Interviewer: The target is polynucleotide kinase from Pseudomonadota: MTVVPCDLRLSPLNHTWVLDFDGTLVRHNGHKRGEDEWLPGALEFLRSIPEGDLVILLTAREETYRERTEAFIRAAGVRVDAVHFNVPMGERILINDTKPSGLTCAHAVAPTRDEGLEGLRIVIDP

The starting nanobody, numbered sequentially like the target, is: QVQLQESGGGLVQAGGSLRLSCAASGFTFRTSSLGWYRQAPGKEREFVAWIRSGAWTSYADSVKGRFTISRDNAKNTVYLQMNSLKPEDTAVYYCARVAARDDDERYYWGQGTQVTVSS

A model of the two together, with the target as the first chain:
Amino acid sequence: MTVVPCDLRLSPLNHTWVLDFDGTLVRHNGHKRGEDEWLPGALEFLRSIPEGDLVILLTAREETYRERTEAFIRAAGVRVDAVHFNVPMGERILINDTKPSGLTCAHAVAPTRDEGLEGLRIVIDP
Amino acid sequence: QVQLQESGGGLVQAGGSLRLSCAASGFTFRTSSLGWYRQAPGKEREFVAWIRSGAWTSYADSVKGRFTISRDNAKNTVYLQMNSLKPEDTAVYYCARVAARDDDERYYWGQGTQVTVSS
Repeated sequence: MTVVPCDLRLSPLNHTWVLDFDGTLVRHNGHKRGEDEWLPGALEFLRSIPEGDLVILLTAREETYRERTEAFIRAAGVRVDAVHFNVPMGERILINDTKPSGLTCAHAVAPTRDEGLEGLRIVIDP
Repeated sequence: QVQLQESGGGLVQAGGSLRLSCAASGFTFRTSSLGWYRQAPGKEREFVAWIRSGAWTSYADSVKGRFTISRDNAKNTVYLQMNSLKPEDTAVYYCARVAARDDDERYYWGQGTQVTVSS
């Protein structure tokens, strides 16, 4: 099944990105096979993130995989400002108030496992 | 104090080109989002082009393919290259910056530079 293109409409303010790893940025469970692999569009997306944005990674990977996971990310030369390991496997829930102007400050994008991010388009809506 | 100073406007024949500049000071430029709006006589100010820190840009449909926004972080300057100009592009062009203030977005504007496109 082809992923339908997804437009994420954002203000021109600097953003905080909270990203899943397995199945979203890398092929699911590559670390258990000893070989991680970036999904289509994942590196391009990460490299495009403006310097003023904060990038946080959440992964259910066990702490024993920290060094090799961080080395894999480092080898690609992409910036990740924080990585949280051992996160629970259930839903990840973002709660954030709306600004007085009406600006929505909570967004969620749920790509299909292992399809990557080629369908994701960031639209700055000033 | 935030300052935005536009330059490069003028009179140009239809089909011609102009490059606008916006010199910025009073804030951290590298991580800021800036852009251009325009206002024709009797009309409301309208969005033209926007650039985030980095390569993320956005354009109004009416200028896509003709206008290109860019930035030079070393010079704290944002540019608007306007090609294939039409009389409909005649307006005062304003450099704009957005920032968070009082937990909301706030726009800061330059003084504007006039662009007049003759037929």

Designer: Every structure and verdict on binding here comes from computation, not experiment.

Interviewer: How does the first round, R52T/Y107P in the binder, fare?

Designer: It is far inferior by the score. Binder Arg52, in CDR2, forms a salt bridge with target Asp53 and hydrogen bonds to Asn14, His15 and the Leu13 backbone. Threonine probably cannot span that network, although proline at peripheral position 107 could also distort CDR3. No reliable complex emerges.

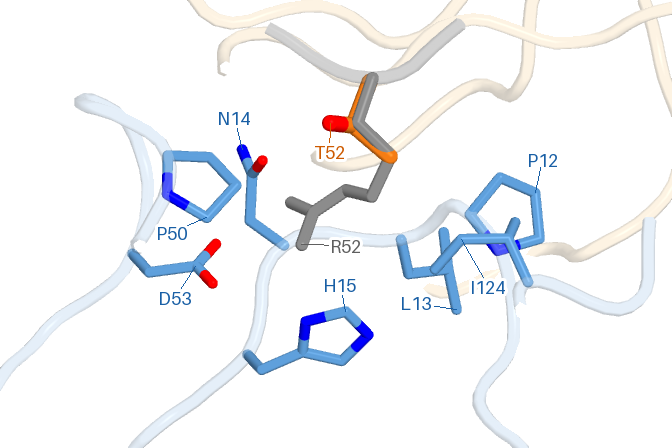
R52T near target Asn14, His15 and Asp53, with the old side chain gray, the new orange and target residues blue. The close-ups each come from a single predicted structure, whose polar contacts are dashed; the text counts only contacts that most of the models share.

Interviewer: What about R52A/A100G?

Designer: The calculation strongly disfavors it and cannot place the binder confidently. Alanine lacks arginine's charge and its reach toward target Pro50 and Ile124. Binder Ala100 only grazes target Leu13, so I suspect position 52.

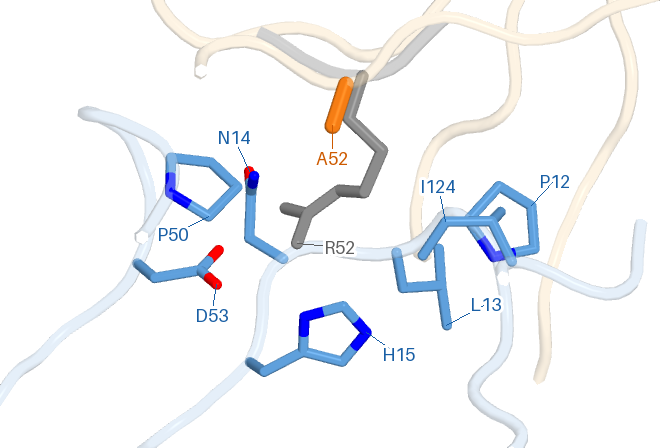
R52A beside target Pro50, Asp53 and Ile124.

Interviewer: And W50F/E105S?

Designer: That is expected to be a much weaker binder, with uncertain docking. Binder Trp50 lies against target Pro12, Ile124 and Pro126, while CDR3's Glu105 rests on target Leu13. Both replacements are smaller and may leave these nonpolar surfaces less covered.

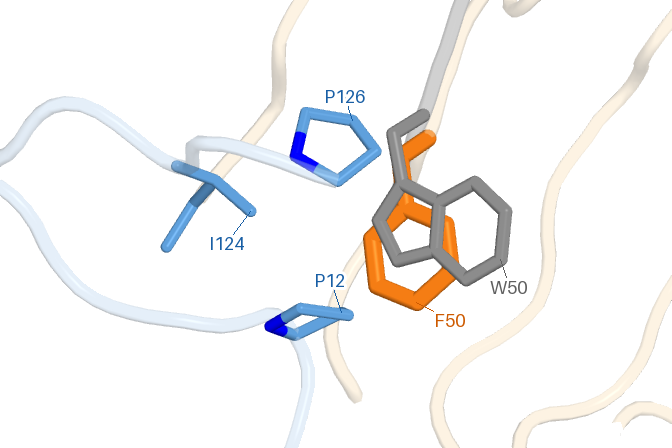
W50F among target Pro12, Ile124 and Pro126.

Interviewer: What does T31R/S58N do?

Designer: It is inferior by the score. Position 31 keeps its backbone hydrogen bond to target Asn14, and position 58 still bonds to the target's Ile124 backbone. Binder Arg52 gains packing against target His15 but loses its Leu13 bond, leaving no clear explanation.

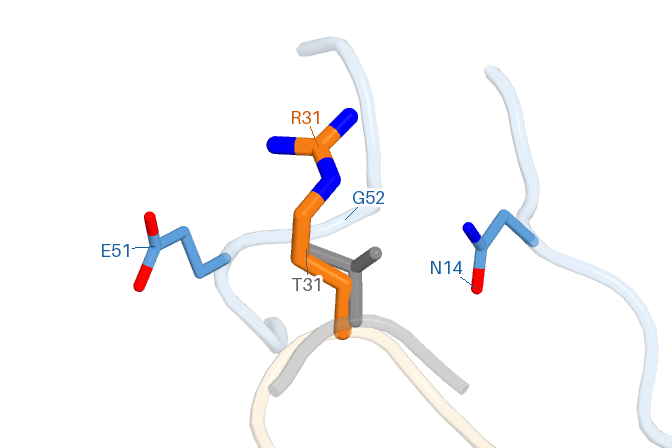
T31R beside target Asn14, Glu51 and Gly52.

Interviewer: How about R52L/S53N?

Designer: The calculation disfavors it and offers no dependable pose. Leucine supplies nonpolar bulk but cannot reproduce arginine's polar bonds, which seems more important than Ser53's marginal contact with target Pro50.

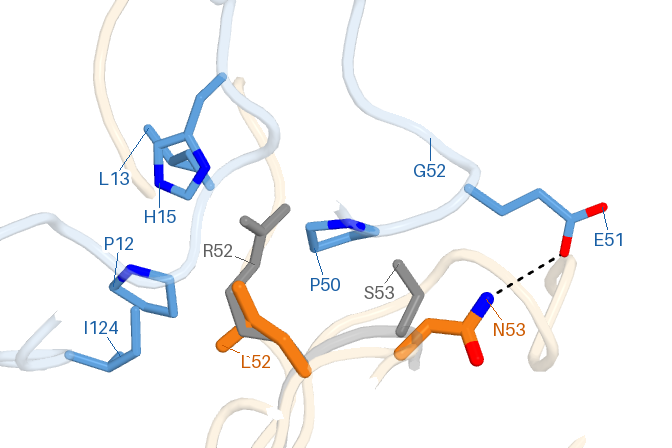
R52L/S53N near target His15, Pro50 and Ile124.

Interviewer: And S33F/D103L?

Designer: A much weaker binder is expected, and its placement is unresolved. CDR1's small Ser33 hydrogen bonds to the backbone of target Pro12; phenylalanine removes the hydroxyl and may crowd that spot. Binder Asp103, whose backbone bonds to target Lys99, changes too, so blame is uncertain.

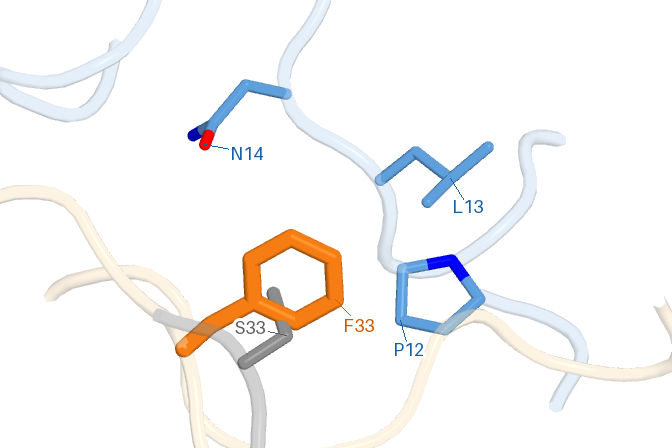
S33F beside target Pro12, Leu13 and Asn14.

Interviewer: What happens with D103A alone?

Designer: It is about level by the score, so the starting sequence remains the working design. The bond to target Lys99 disappears and alanine merely brushes Pro100, suggesting that this CDR3 aspartate is dispensable.

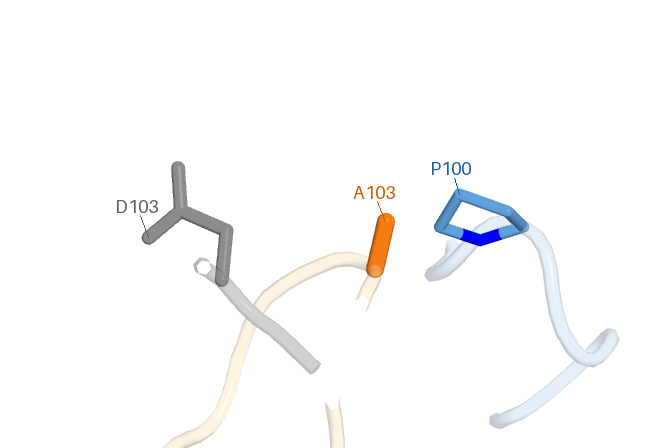
D103A near target Pro100, with the old binder laid onto the new pose.

Interviewer: What about T31R/R52D?

Designer: It is heavily disfavored by the calculation, without a trustworthy complex. Aspartate puts negative charge where arginine pairs with target Asp53, plausibly turning attraction into repulsion. The CDR1 swap, beside target Asn14, may contribute.

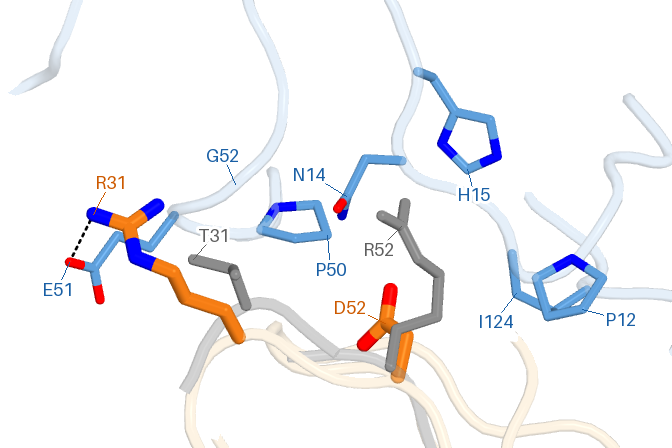
T31R/R52D near target Asn14, His15 and Glu51.

Interviewer: And R52G/S53G?

Designer: That pair is far inferior by the score, and no convincing pose appears. Glycine leaves no side chain to reach target Asn14, His15 or Asp53, and adjacent glycines may also loosen CDR2.

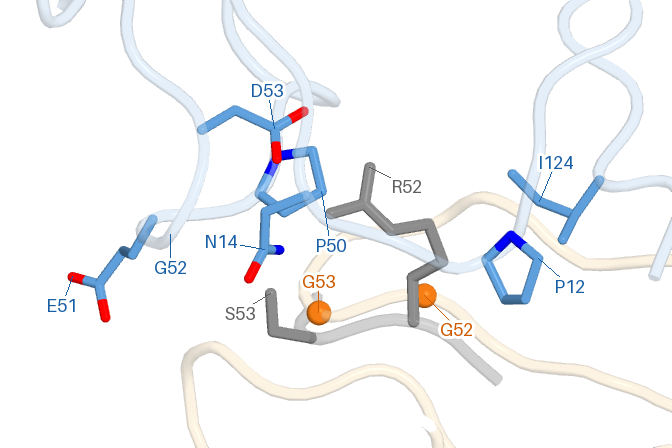
R52G/S53G near target Asn14, Pro50 and Asp53.

Interviewer: How does V98M/D103Q compare?

Designer: The score is essentially unchanged, and neither swap is kept. Methionine covers target Pro12 and Leu13 as valine does. Glutamine preserves the bond to target Lys99, which uses the binder's backbone and so need not depend on aspartate.

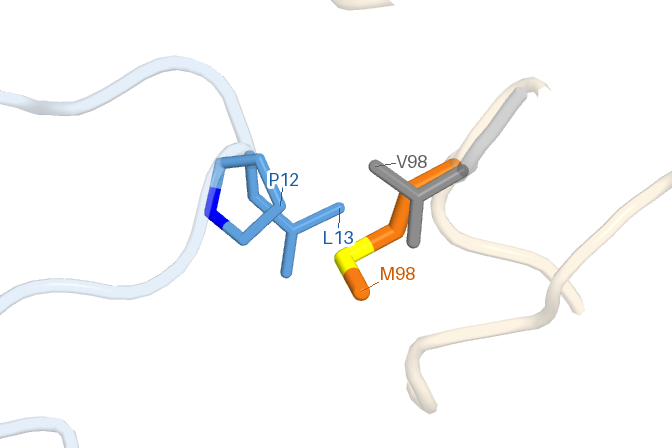
V98M against target Pro12 and Leu13.

Interviewer: What about E105I?

Designer: This is expected to be a stronger binder and becomes the working design. Where glutamate rests on target Leu13, isoleucine contacts both Leu13 and Pro12, and neighboring binder Asp104 gains packing against target Lys99. A branched hydrocarbon probably suits this nonpolar patch better than a carboxylate.

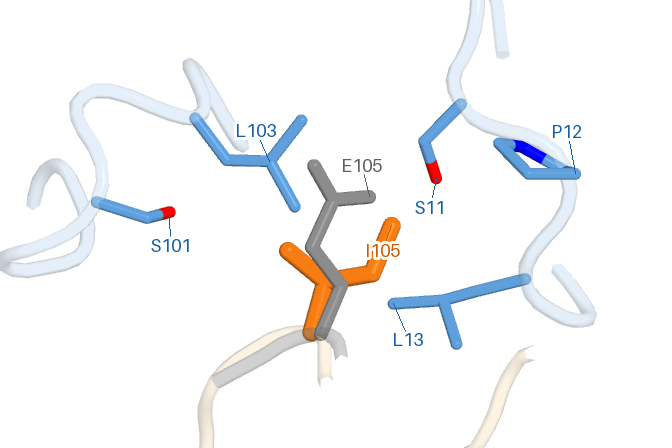
E105I near target Pro12, Leu13 and Leu103.

Interviewer: And S53N/W56R on that background?

Designer: The calculation strongly disfavors it, leaving the docking unsettled. Binder Trp56, in CDR2, nestles against target Trp17, Pro50 and Ile122 and hydrogen bonds to Ser48. Flexible, charged arginine seems a poor substitute for that ring, whereas binder Ser53 has little contact to lose.

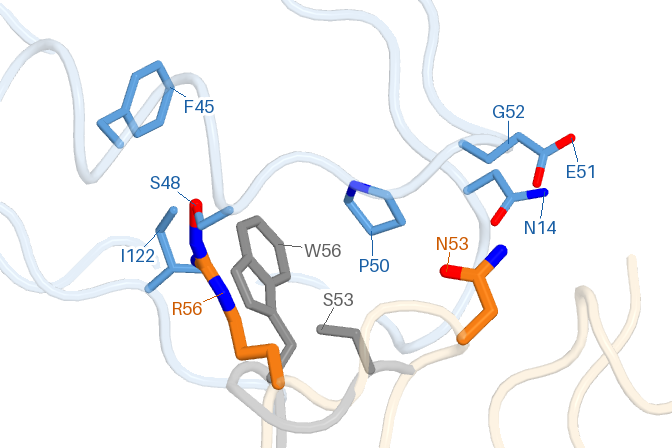
S53N/W56R near target Ser48, Pro50 and Ile122.

Interviewer: What does W56R do by itself?

Designer: It is far inferior by the score, again without a reliable pose. This swap alone therefore suffices for a large loss, probably because the mostly nonpolar site around target Trp17 and Ile122 suits a broad aromatic face.

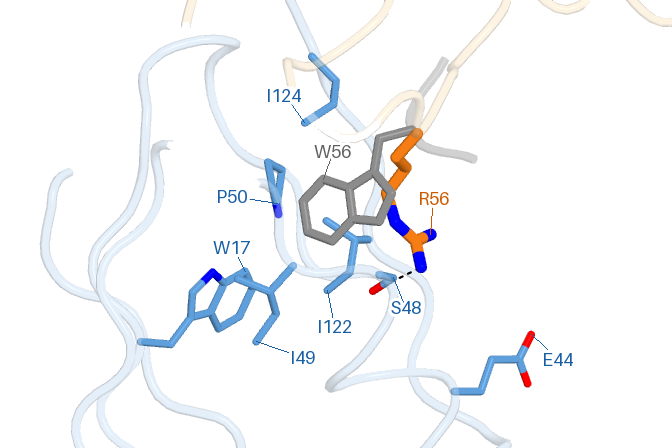
W56R among target Trp17, Ser48 and Ile122.

Interviewer: And W56R/A99T?

Designer: It too is expected to bind much more weakly, with no credible placement. CDR3's Ala99 only skims target Leu13, and threonine there does not make up for the missing tryptophan.

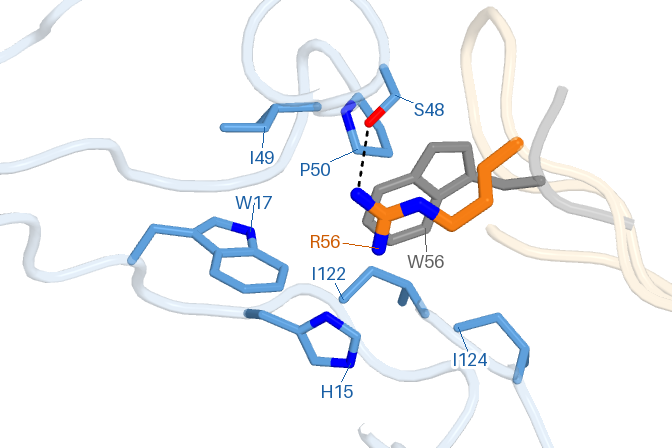
W56R near target His15, Trp17 and Pro50.

Interviewer: How about S58K/D103G?

Designer: The calculation favors it, and both swaps join the working design. Lysine retains serine's packing and hydrogen bond at target Ile124, despite approaching the similarly charged Arg9. Glycine loses the bond to target Lys99. These contacts do not explain the gain, and neither swap can be credited alone.

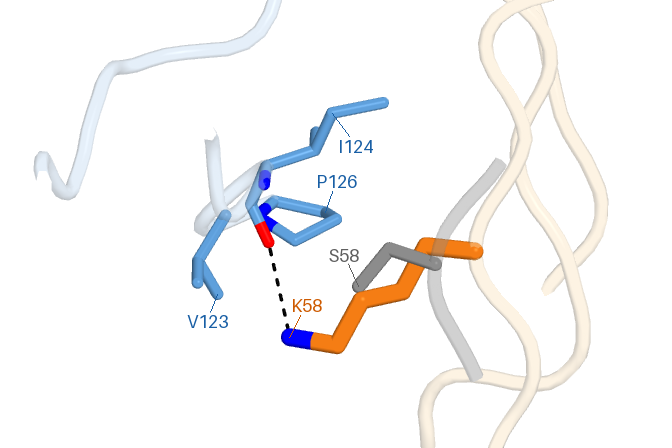
S58K beside target Val123, Ile124 and Pro126.

Interviewer: What comes of S53N/T57R?

Designer: It is superior by the score, and both are carried forward. Where serine hardly engages, Asn53 hydrogen bonds to the backbone of target Ser48 and leans on Pro50. Arg57, like threonine, only brushes target Ile124, while binder Trp56 takes over packing there from Arg52. Asparagine's longer reach is a plausible explanation, but its effect is not isolated.

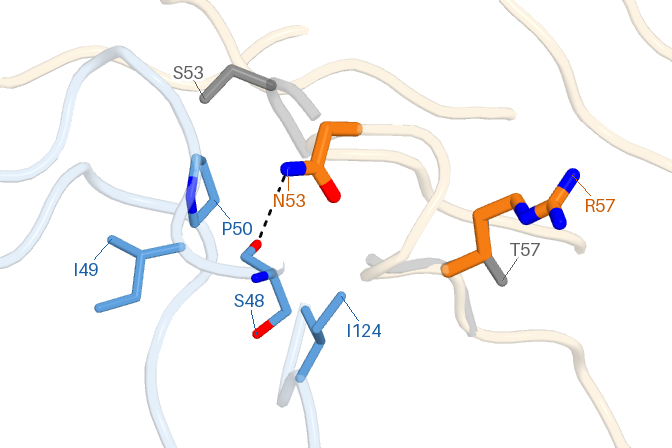
S53N/T57R near target Ser48, Pro50 and Ile124, with the old binder laid onto the new pose.

Interviewer: And R52L/N53S?

Designer: The expectation is a much weaker binder. Leucine touches target Pro12, Pro50 and Ile124 but gives up the Asp53 salt bridge and the bonds to Asn14 and His15. Serine trades the target's Ser48 backbone for those of Glu51 and Gly52. Even a new salt bridge from binder Lys58 to target Asp125 apparently cannot compensate.

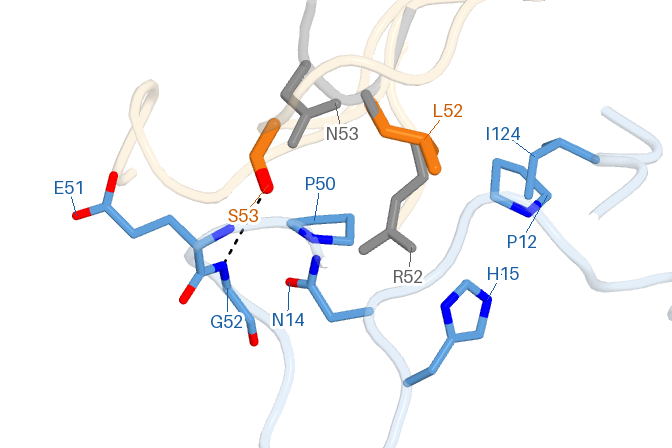
R52L/N53S near target Pro12, Pro50, Glu51 and Gly52.

Interviewer: Which design is best overall?

Designer: The one carrying S53N/T57R/S58K/D103G/E105I. It is far superior to the start by the score, though its predicted interface is only moderately confident. Its sequence is: QVQLQESGGGLVQAGGSLRLSCAASGFTFRTSSLGWYRQAPGKEREFVAWIRNGAWRKYADSVKGRFTISRDNAKNTVYLQMNSLKPEDTAVYYCARVAARDGDIRYYWGQGTQVTVSS

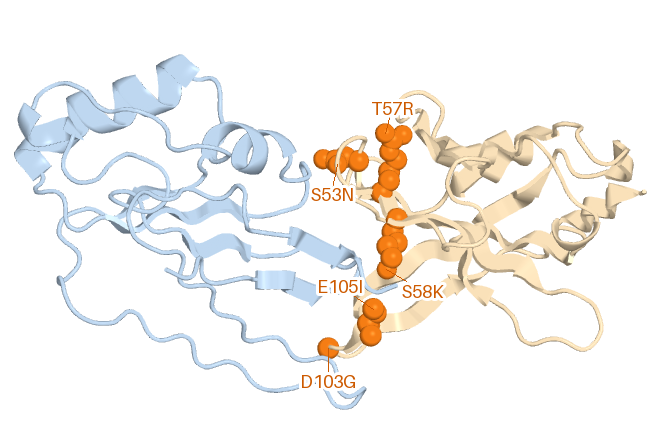
The final complex, with the target pale blue, the binder pale orange and side chains that differ from the start as orange spheres.

Interviewer: What does this target want from a binder?

Designer: The predictions favor two CDR2 anchors: Arg52, offering positive charge and hydrogen bonds to target Asp53, Asn14 and His15, and Trp56, laying a large ring against target Trp17, Pro50 and Ile122. They also favor nonpolar cover for target Pro12 and Leu13, with isoleucine at binder position 105 and valine or methionine at 98.

Around that core, binder Asn53 with Arg57, and Lys58 with Gly103, are favored as pairs, and position 103 tolerates several side chains. The calculation argues against replacing Arg52 with shorter, nonpolar or acidic residues, and against arginine at 56. Keeping a small polar Ser33 and a bulky Trp50 also looks prudent, although that evidence comes only from paired swaps.